# Mutations in a minibinder against a helix-turn-helix protein

The target was a helix-turn-helix protein, possibly a single domain of a larger one.

Target sequence: MKYAHEVIDLLAPYPGRQFRMAEIVRYVEPQANGVARQRVHKGVLRVLKSLEEHGQVEIQPAAEAGGFARYSWKVRHQVVANRDRNRDNIGRAFAP

Starting 94-residue minibinder: HEEREERRAKLKALLQFFYETQERLARLGRKIKGAKSKKEKKRYEKKFIETLFLAELAIKMIPEAIKKEEEEEEGEGEGERRRRRRRRRRRRRQ

The two are predicted to dock like this:
């Protein structure tokens, strides 16, 4: 996946911080314009969707028409602090 | 100050991400083994390969962030020593 390093590099230091696509594209390829910028946009979106599928990025769609989606590195909480006898590593029992 | 905090937050996030990729790889491995069609198996295999890529990337990025932290701790003192060395060179310009 092209741009994965740059996207993680930008987002991972700031869990919970909201980024717009334009901000991410500018970080990844600040000189891109026109068609090249559209290609960067598609590549970045592919990475963000993969990271969302992996549970690492939250995608918040635009709240209003004409608004912009927001992307953030997922904030992790210590939700496993009260784990009793279930294993977390393989076949987590919480998945239905 | 903020740069150091950001780097430490990045390291924590990368470590957590790596552990989650390991859990996901194990889960995908079982889904591949239990897949009932060739199409379903290929879908999980593709996700497995993507997860491997991300896990390898996280492992690569962790040492990079550590290396930068060590350089910044030394860099604050280096600026003053370099200024003193330049002044000495000018005095010895012969």
């Amino acid at each position: 996946m092209k741009y994965a390093h740059e996207v993680i590099d930008l987002l991972a230091p700031y869990p919970g911080r909201q980024f717009r696509m334009a901000e991410i594209v500018r970080y990844v390829e600040p000189q891109a314009n026109g068609v090249a910028r559209q290609r960067v946009h598609k590549g970045v979106l592919r990475v963000l969707k993969s990271l969302e599928e992996h549970g690492q990025v939250e995608i918040q769609p635009a709240a209003e028409a004409g608004g912009f989606a927001r992307y953030s590195w997922k904030v992790r909480h210590q939700v496993v602090a009260n784990r009793d006898r279930n294993r977390d590593n393989i076949g987590r029992a919480f998945a239905p | 100050h903020e740069e150091r905090e950001e780097r430490r937050a990045k390291l924590k996030a990368l470590l957590q991400f790596f552990y989650e990729t390991q859990e996901r790889l194990a889960r995908l491995g079982r889904k591949i083994k239990g897949a009932k069609s060739k199409k379903e198996k290929k879908r999980y295999e593709k996700k497995f390969i993507e997860t491997l890529f991300l896990a390898e990337l996280a492992i690569k990025m962790i040492p990079e962030a550590i290396k930068k932290e060590e350089e910044e701790e030394e860099g604050e003192g280096e600026g003053e020593r370099r200024r003193r060395r330049r002044r000495r060179r000018r005095r010895r310009r012969q």

The site on the target included one helical stretch bearing Ala4, His5, Ile8, Asp9 and Ala12, and another bearing Ser50, Leu51, Glu53 and His54. Trp73 lay on a strand, and loops supplied Met1, Pro13, Tyr14, Gln56 and Arg76. The binder faced this surface with two helices, which were followed by an arginine-rich tail.

All structures and binding changes described here were computed, not measured. Each candidate was made from the working design, the best sequence up to that point, and compared with it.

## L54F

Leu54, in the binder's second helix, packed against the target's Met1, Leu51 and His54. The L54F variant was predicted to gain affinity and became the working design. Phe54 kept those partners and also reached Ile8 and Ser50. The larger ring probably filled the mostly nonpolar space between the target's helices more completely.

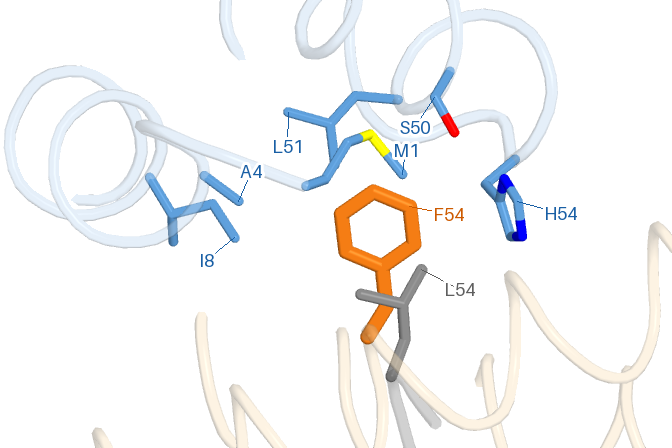
L54F near target Met1, Ile8, Ser50, Leu51 and His54, with the old side chain in gray, the new one in orange and target residues in blue. The close-ups each come from a single predicted structure, whose polar contacts are dashed; the text follows the consensus of the predictions, so the two can differ.

## E5R+R24Y+F53Y

In the binder's first helix, Glu5 had no steady partner and Arg24 lay against target His54. Phe53, in the second, covered target Met1 and Ala4. Once these mutations were introduced, the modelled interaction weakened, and they were dropped.

Arg5 found no partner, Tyr24 stayed on His54, and Tyr53 added a hydrogen bond to the Met1 backbone. However, binder Phe54 lost touch with Ile8, and binder Glu20 stopped packing on Arg76. The new bond may not have offset this looser fit, though no single mutation could be blamed.

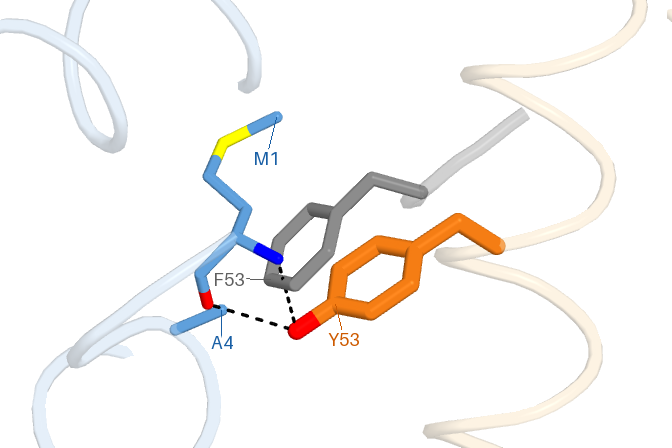
F53Y beside target Met1 and Ala4.

## Q16Y+L57Y+M61N

Gln16, in the binder's first helix, rested on target Arg76. In the second, Leu57 touched target Ala4, His5 and Ile8, while Met61 touched His5, Ile8 and Asp9. With these mutations in the sequence, predicted affinity was far lower, and the candidate was discarded.

The binder could no longer be placed reliably on the target. A bulky tyrosine and a short, polar asparagine may have disrupted the packing around Ile8, but their effects could not be separated from each other or from Q16Y.

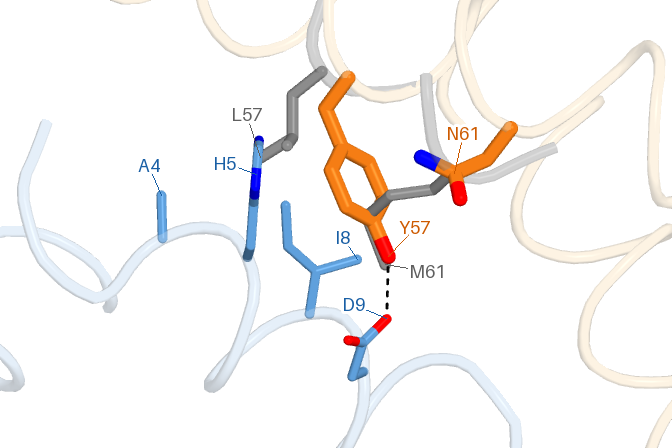
L57Y and M61N with target Ala4, His5, Ile8 and Asp9.

## R89F

Arg89, in the binder's tail, had no lasting contact with the target. Upon R89F, the complex was predicted to form about as readily, so the working design stood. Phe89 also found no partner, and an aromatic ring presumably offered little without a surface to cover.

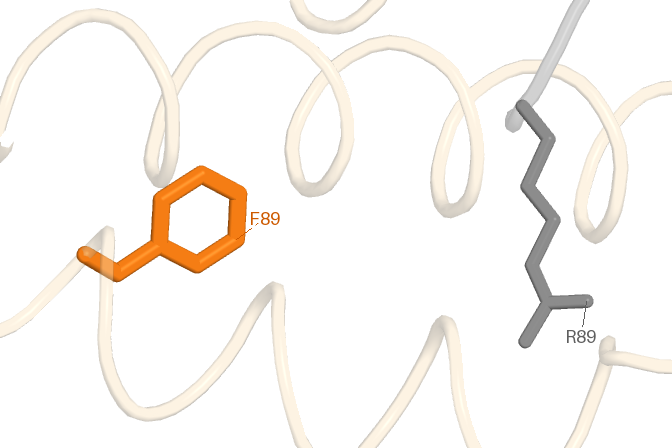
R89F, with no target residue close enough to be drawn.

## R90I

The neighboring Arg90 was likewise free of steady contacts. The R90I variant kept roughly the same predicted affinity and was not adopted. Ile90 remained unengaged, suggesting that this position's charge mattered little to the interface.

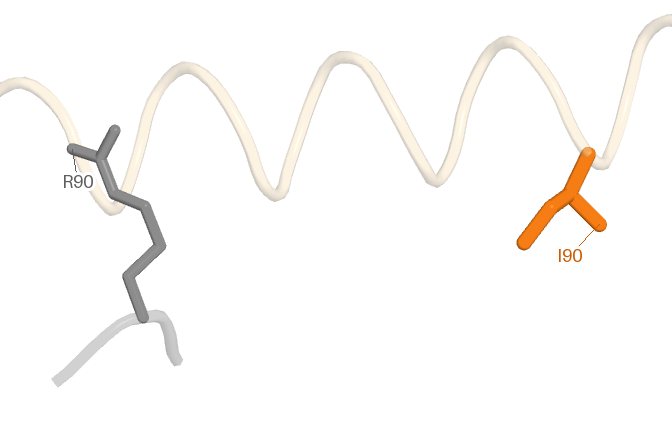
R90I, with no target residue within drawing range.

## E5H+K10Y+M61L

Binder Glu5 had no regular partner, whereas Lys10, in the same helix, packed on target Asp9 and Pro13 and formed a salt bridge with Asp9. Met61 lay across target His5, Ile8 and Asp9. Once the mutations were introduced, the computed interaction weakened, and none was kept.

His5 of the binder made no steady contact. Tyr10 replaced the salt bridge with a hydrogen bond and reached Ala12, while Leu61 no longer touched Asp9. Binder Glu6 lost its hydrogen bond to Tyr14, and binder Ala9 and Glu20 stopped packing on Pro13 and Arg76, respectively. These scattered changes did not single out a cause.

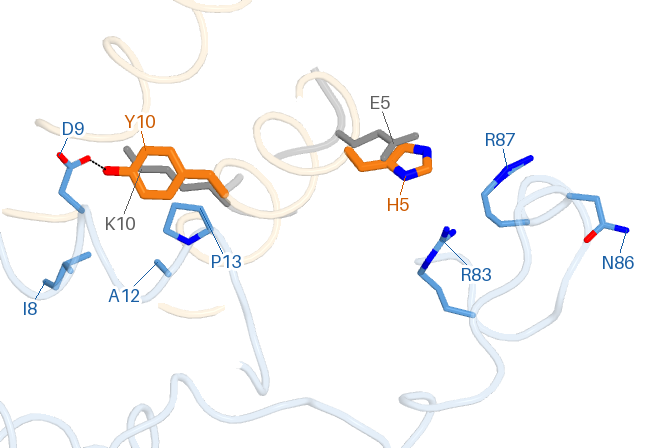
K10Y and E5H, with target residues including Ile8, Asp9, Ala12 and Pro13.

## A13S

Ala13, in the binder's first helix, sat against target Ala12 and Trp73. With A13S in the sequence, predicted affinity was higher, and the mutation joined L54F in the working design.

Ser13 preserved the packing and added hydrogen bonds to Trp73 and the backbone of Ala12. Burying a hydroxyl is costly unless it finds partners, and serine was apparently small enough to fit while reaching both.

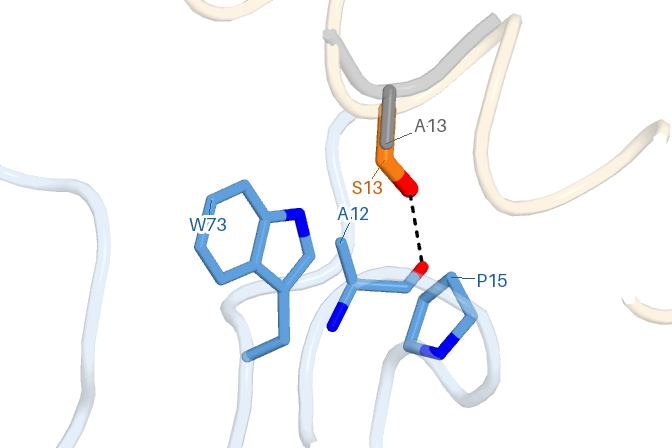
A13S among target Ala12, Pro15 and Trp73.

## R90I revisited

Arg90 still had no steady partner in the updated binder. Upon R90I, the modelled complex formed about as readily, and the mutation was set aside. Ile90 stayed clear of the target. Packing on target Arg76 passed from binder Glu20 to Gln16, with no evident benefit.

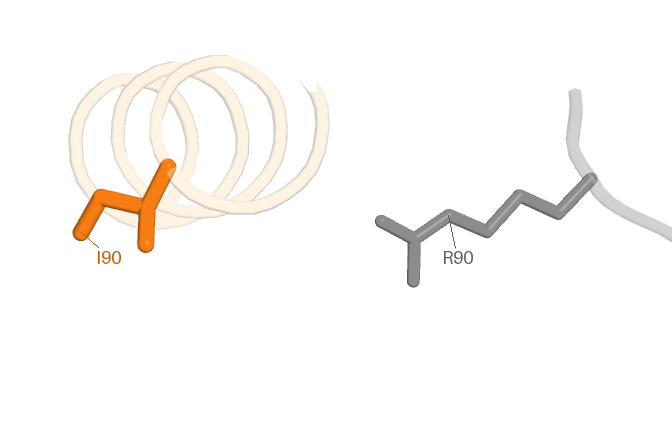
R90I in the updated binder, with no target residue near enough to show.

## R89F revisited

Binder Arg89 also remained without a regular contact. The R89F variant was predicted to keep about the same affinity and was not retained. Binder Gln16 gained packing on target Arg76, but Phe89 itself engaged nothing, which probably explained the lack of effect.

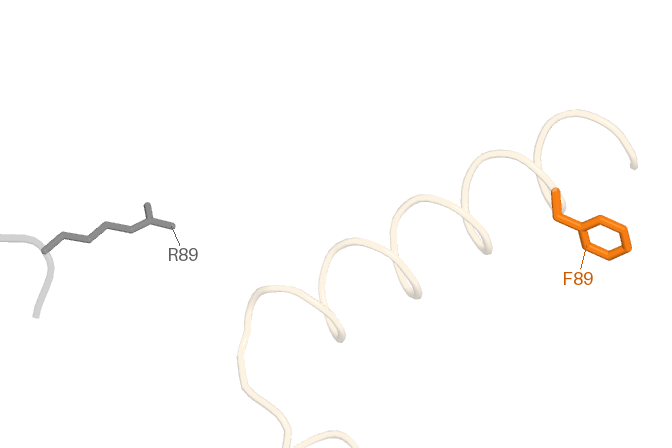
R89F in the updated binder, with no target residue close enough to appear.

## M61R

Binder Met61 spanned target His5, Ile8 and Asp9. Once M61R was introduced, the predicted interaction weakened greatly, so methionine stayed.

Arg61 formed a salt bridge with Asp9 and a hydrogen bond to His5, but it lost the packing on Ile8. Binder Glu64 also lost its own hydrogen bond to His5. Exposed polar pairs compete with water, and these probably could not repay the loss of nonpolar contact.

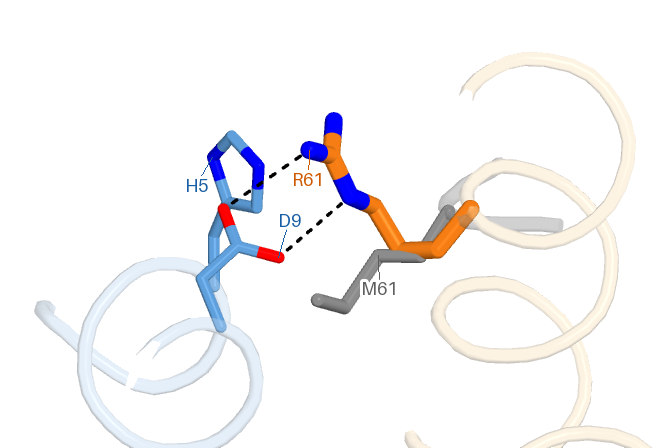
M61R beside target His5 and Asp9.

## R85K

Arg85 was another tail residue of the binder with no persistent partner. With R85K in the sequence, computed affinity was essentially unchanged, and the working design stood. Lys85 preserved the positive charge and made no steady contact, so little at the interface was likely to differ.

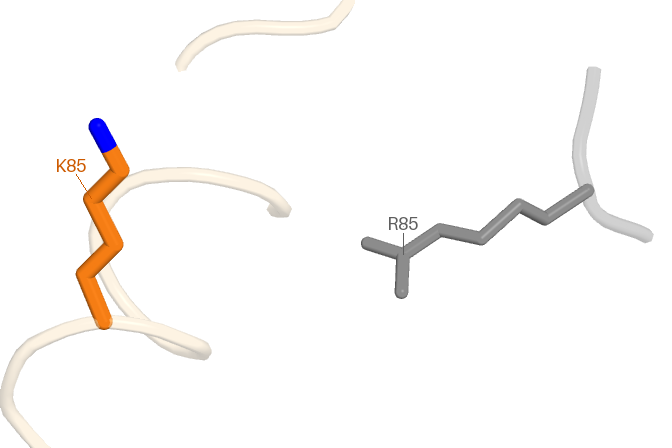
R85K, with no target residue in drawing range.

## K10F+A58L+R90I

Binder Lys10 touched target Pro13 and was salt-bridged to Asp9. Neither Ala58, in the second helix, nor Arg90 had a steady partner. Upon these mutations, the complex was predicted to form far more readily, and all three entered the working design.

Phe10 gave up the salt bridge but packed across Ile8, Asp9, Ala12 and Pro13. Binder Phe17 gained contact with His54, while binder Ala9, Glu20 and Met61 lost packing on Pro13, Arg76 and Asp9, respectively. Leu58 and Ile90 made no steady contact with the target.

Broader nonpolar coverage by Phe10 was a plausible cause. The earlier Tyr10, in a candidate with other mutations, had not reached Ile8. Leu58 might also have helped indirectly, by supporting the binder's helices. R90I had been neutral alone, but K10F and A58L were never separated.

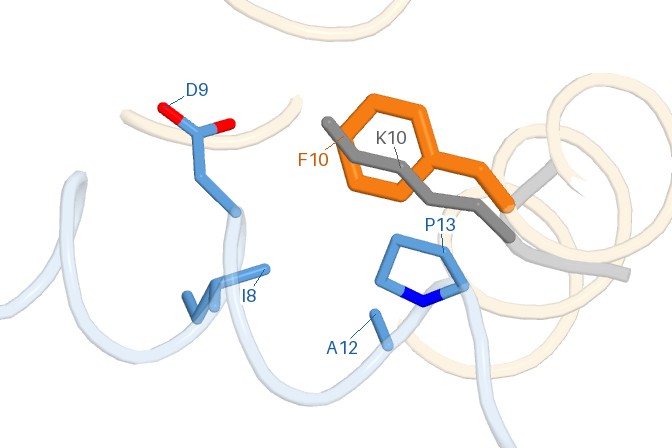
K10F with target Ile8, Asp9, Ala12 and Pro13.

## R93N

Arg93, near the binder's C-terminus, had no stable contact. The R93N variant retained roughly the same predicted affinity and was not carried forward. Asn93 was equally unengaged, consistent with a tail lying outside the interface.

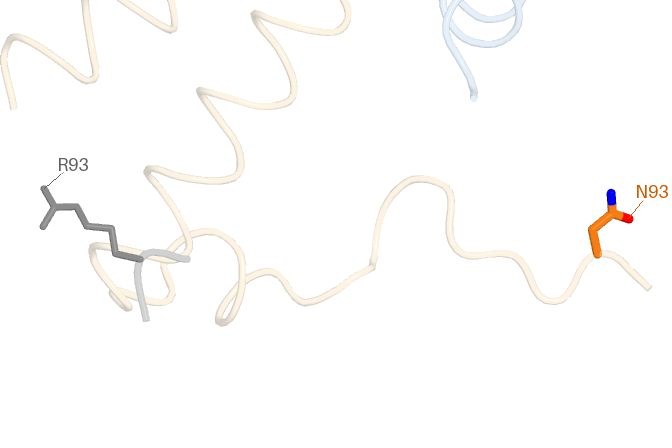
R93N, with no target residue near enough to be drawn.

## E6A

Glu6, early in the binder's first helix, packed against target Tyr14 but by now made no hydrogen bond to it. Once E6A was introduced, the modelled interaction persisted almost unaltered, and glutamate was kept. Ala6 still touched Tyr14, suggesting that this contact did not need a long or charged side chain.

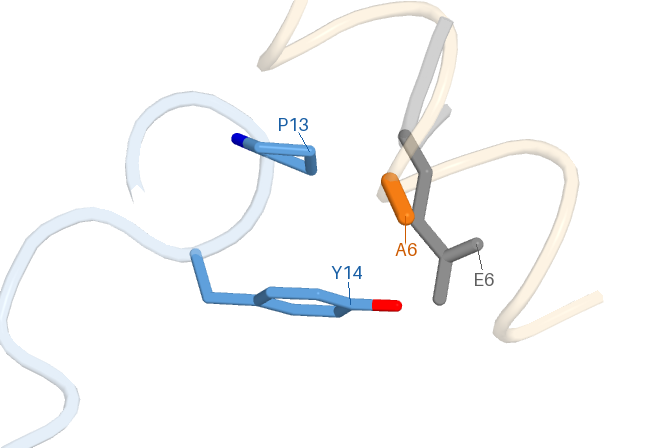
E6A next to target Pro13 and Tyr14.

## L14F+F17H+I62H

In the binder's first helix, Leu14 only grazed target Ile8, while Phe17 nestled among target Leu51, His54, Gln56 and Trp73. Ile62, in the second helix, had no steady partner. With these mutations in the sequence, predicted affinity was far lower, and they were rejected.

No dependable binding arrangement emerged. A smaller, more polar histidine may have suited the surface of Leu51 and Trp73 poorly. Alternatively, Phe14 or His62 may have disturbed the binder's own packing.

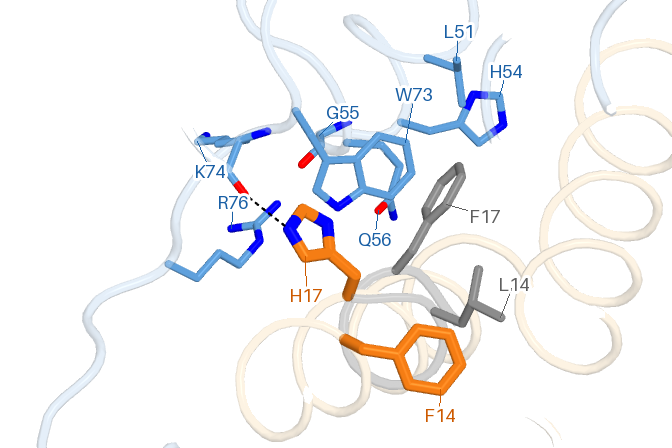
F17H and L14F, with target residues including Leu51, His54, Gln56 and Trp73.

## F53Q+P63K+I66Q

Binder Phe53 covered target Met1 and Ala4, whereas Pro63 and Ile66, farther along the second helix, had no regular contacts. Upon these mutations, the complex was predicted to form about as readily, and the working design was left as it was.

Gln53 merely brushed Met1, binder Glu50 moved against that residue, and Lys63 and Gln66 found no partners. The ring at position 53 may have been dispensable, although removing a proline from the helix could have masked a loss.

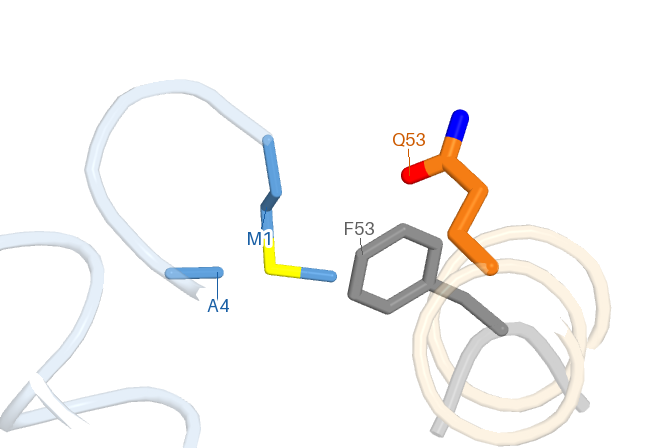
F53Q beside target Met1 and Ala4.

## The final design and what the target favored

The best design carried K10F+A13S+L54F+A58L+R90I. Its interface was modelled with confidence, and its predicted binding was far better than that of the starting binder.

Final sequence: HEEREERRAFLKSLLQFFYETQERLARLGRKIKGAKSKKEKKRYEKKFIETLFFAELLIKMIPEAIKKEEEEEEGEGEGERRRRRRRRRIRRRQ

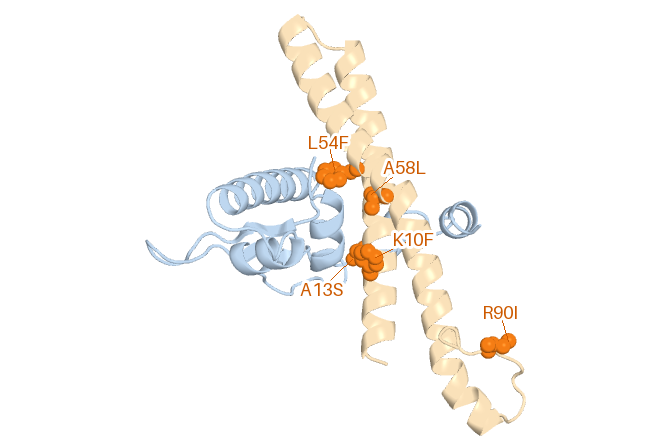
The final complex, with the target in pale blue, the binder in pale orange and side chains that differ from the start as orange spheres.

The predictions favored broad nonpolar packing around target Ile8, Ala12, Leu51 and Trp73. Binder position 54 preferred phenylalanine to leucine, and position 13 preferred a small hydrogen-bonding serine to alanine. Phenylalanine at position 10 was supported only in combination. Phe17, Leu57 and Met61 completed the nonpolar face, and every candidate that replaced one of them fared worse, although only Met61 was changed alone.

Around this core, the model retained polar contacts from binder Glu20 to Gln56 and Arg76, from Arg24 and Lys47 to Glu53, and from Arg24 and Thr51 to His54. Their individual value was not established. Position 6 tolerated alanine, and single mutations in the tail made little difference.

The predictions argued against giving up packing on Ile8 for polar bonds, most clearly with arginine at position 61. They favored nonpolar side chains that covered this patch, with a small polar group where hydrogen-bond partners were already within reach.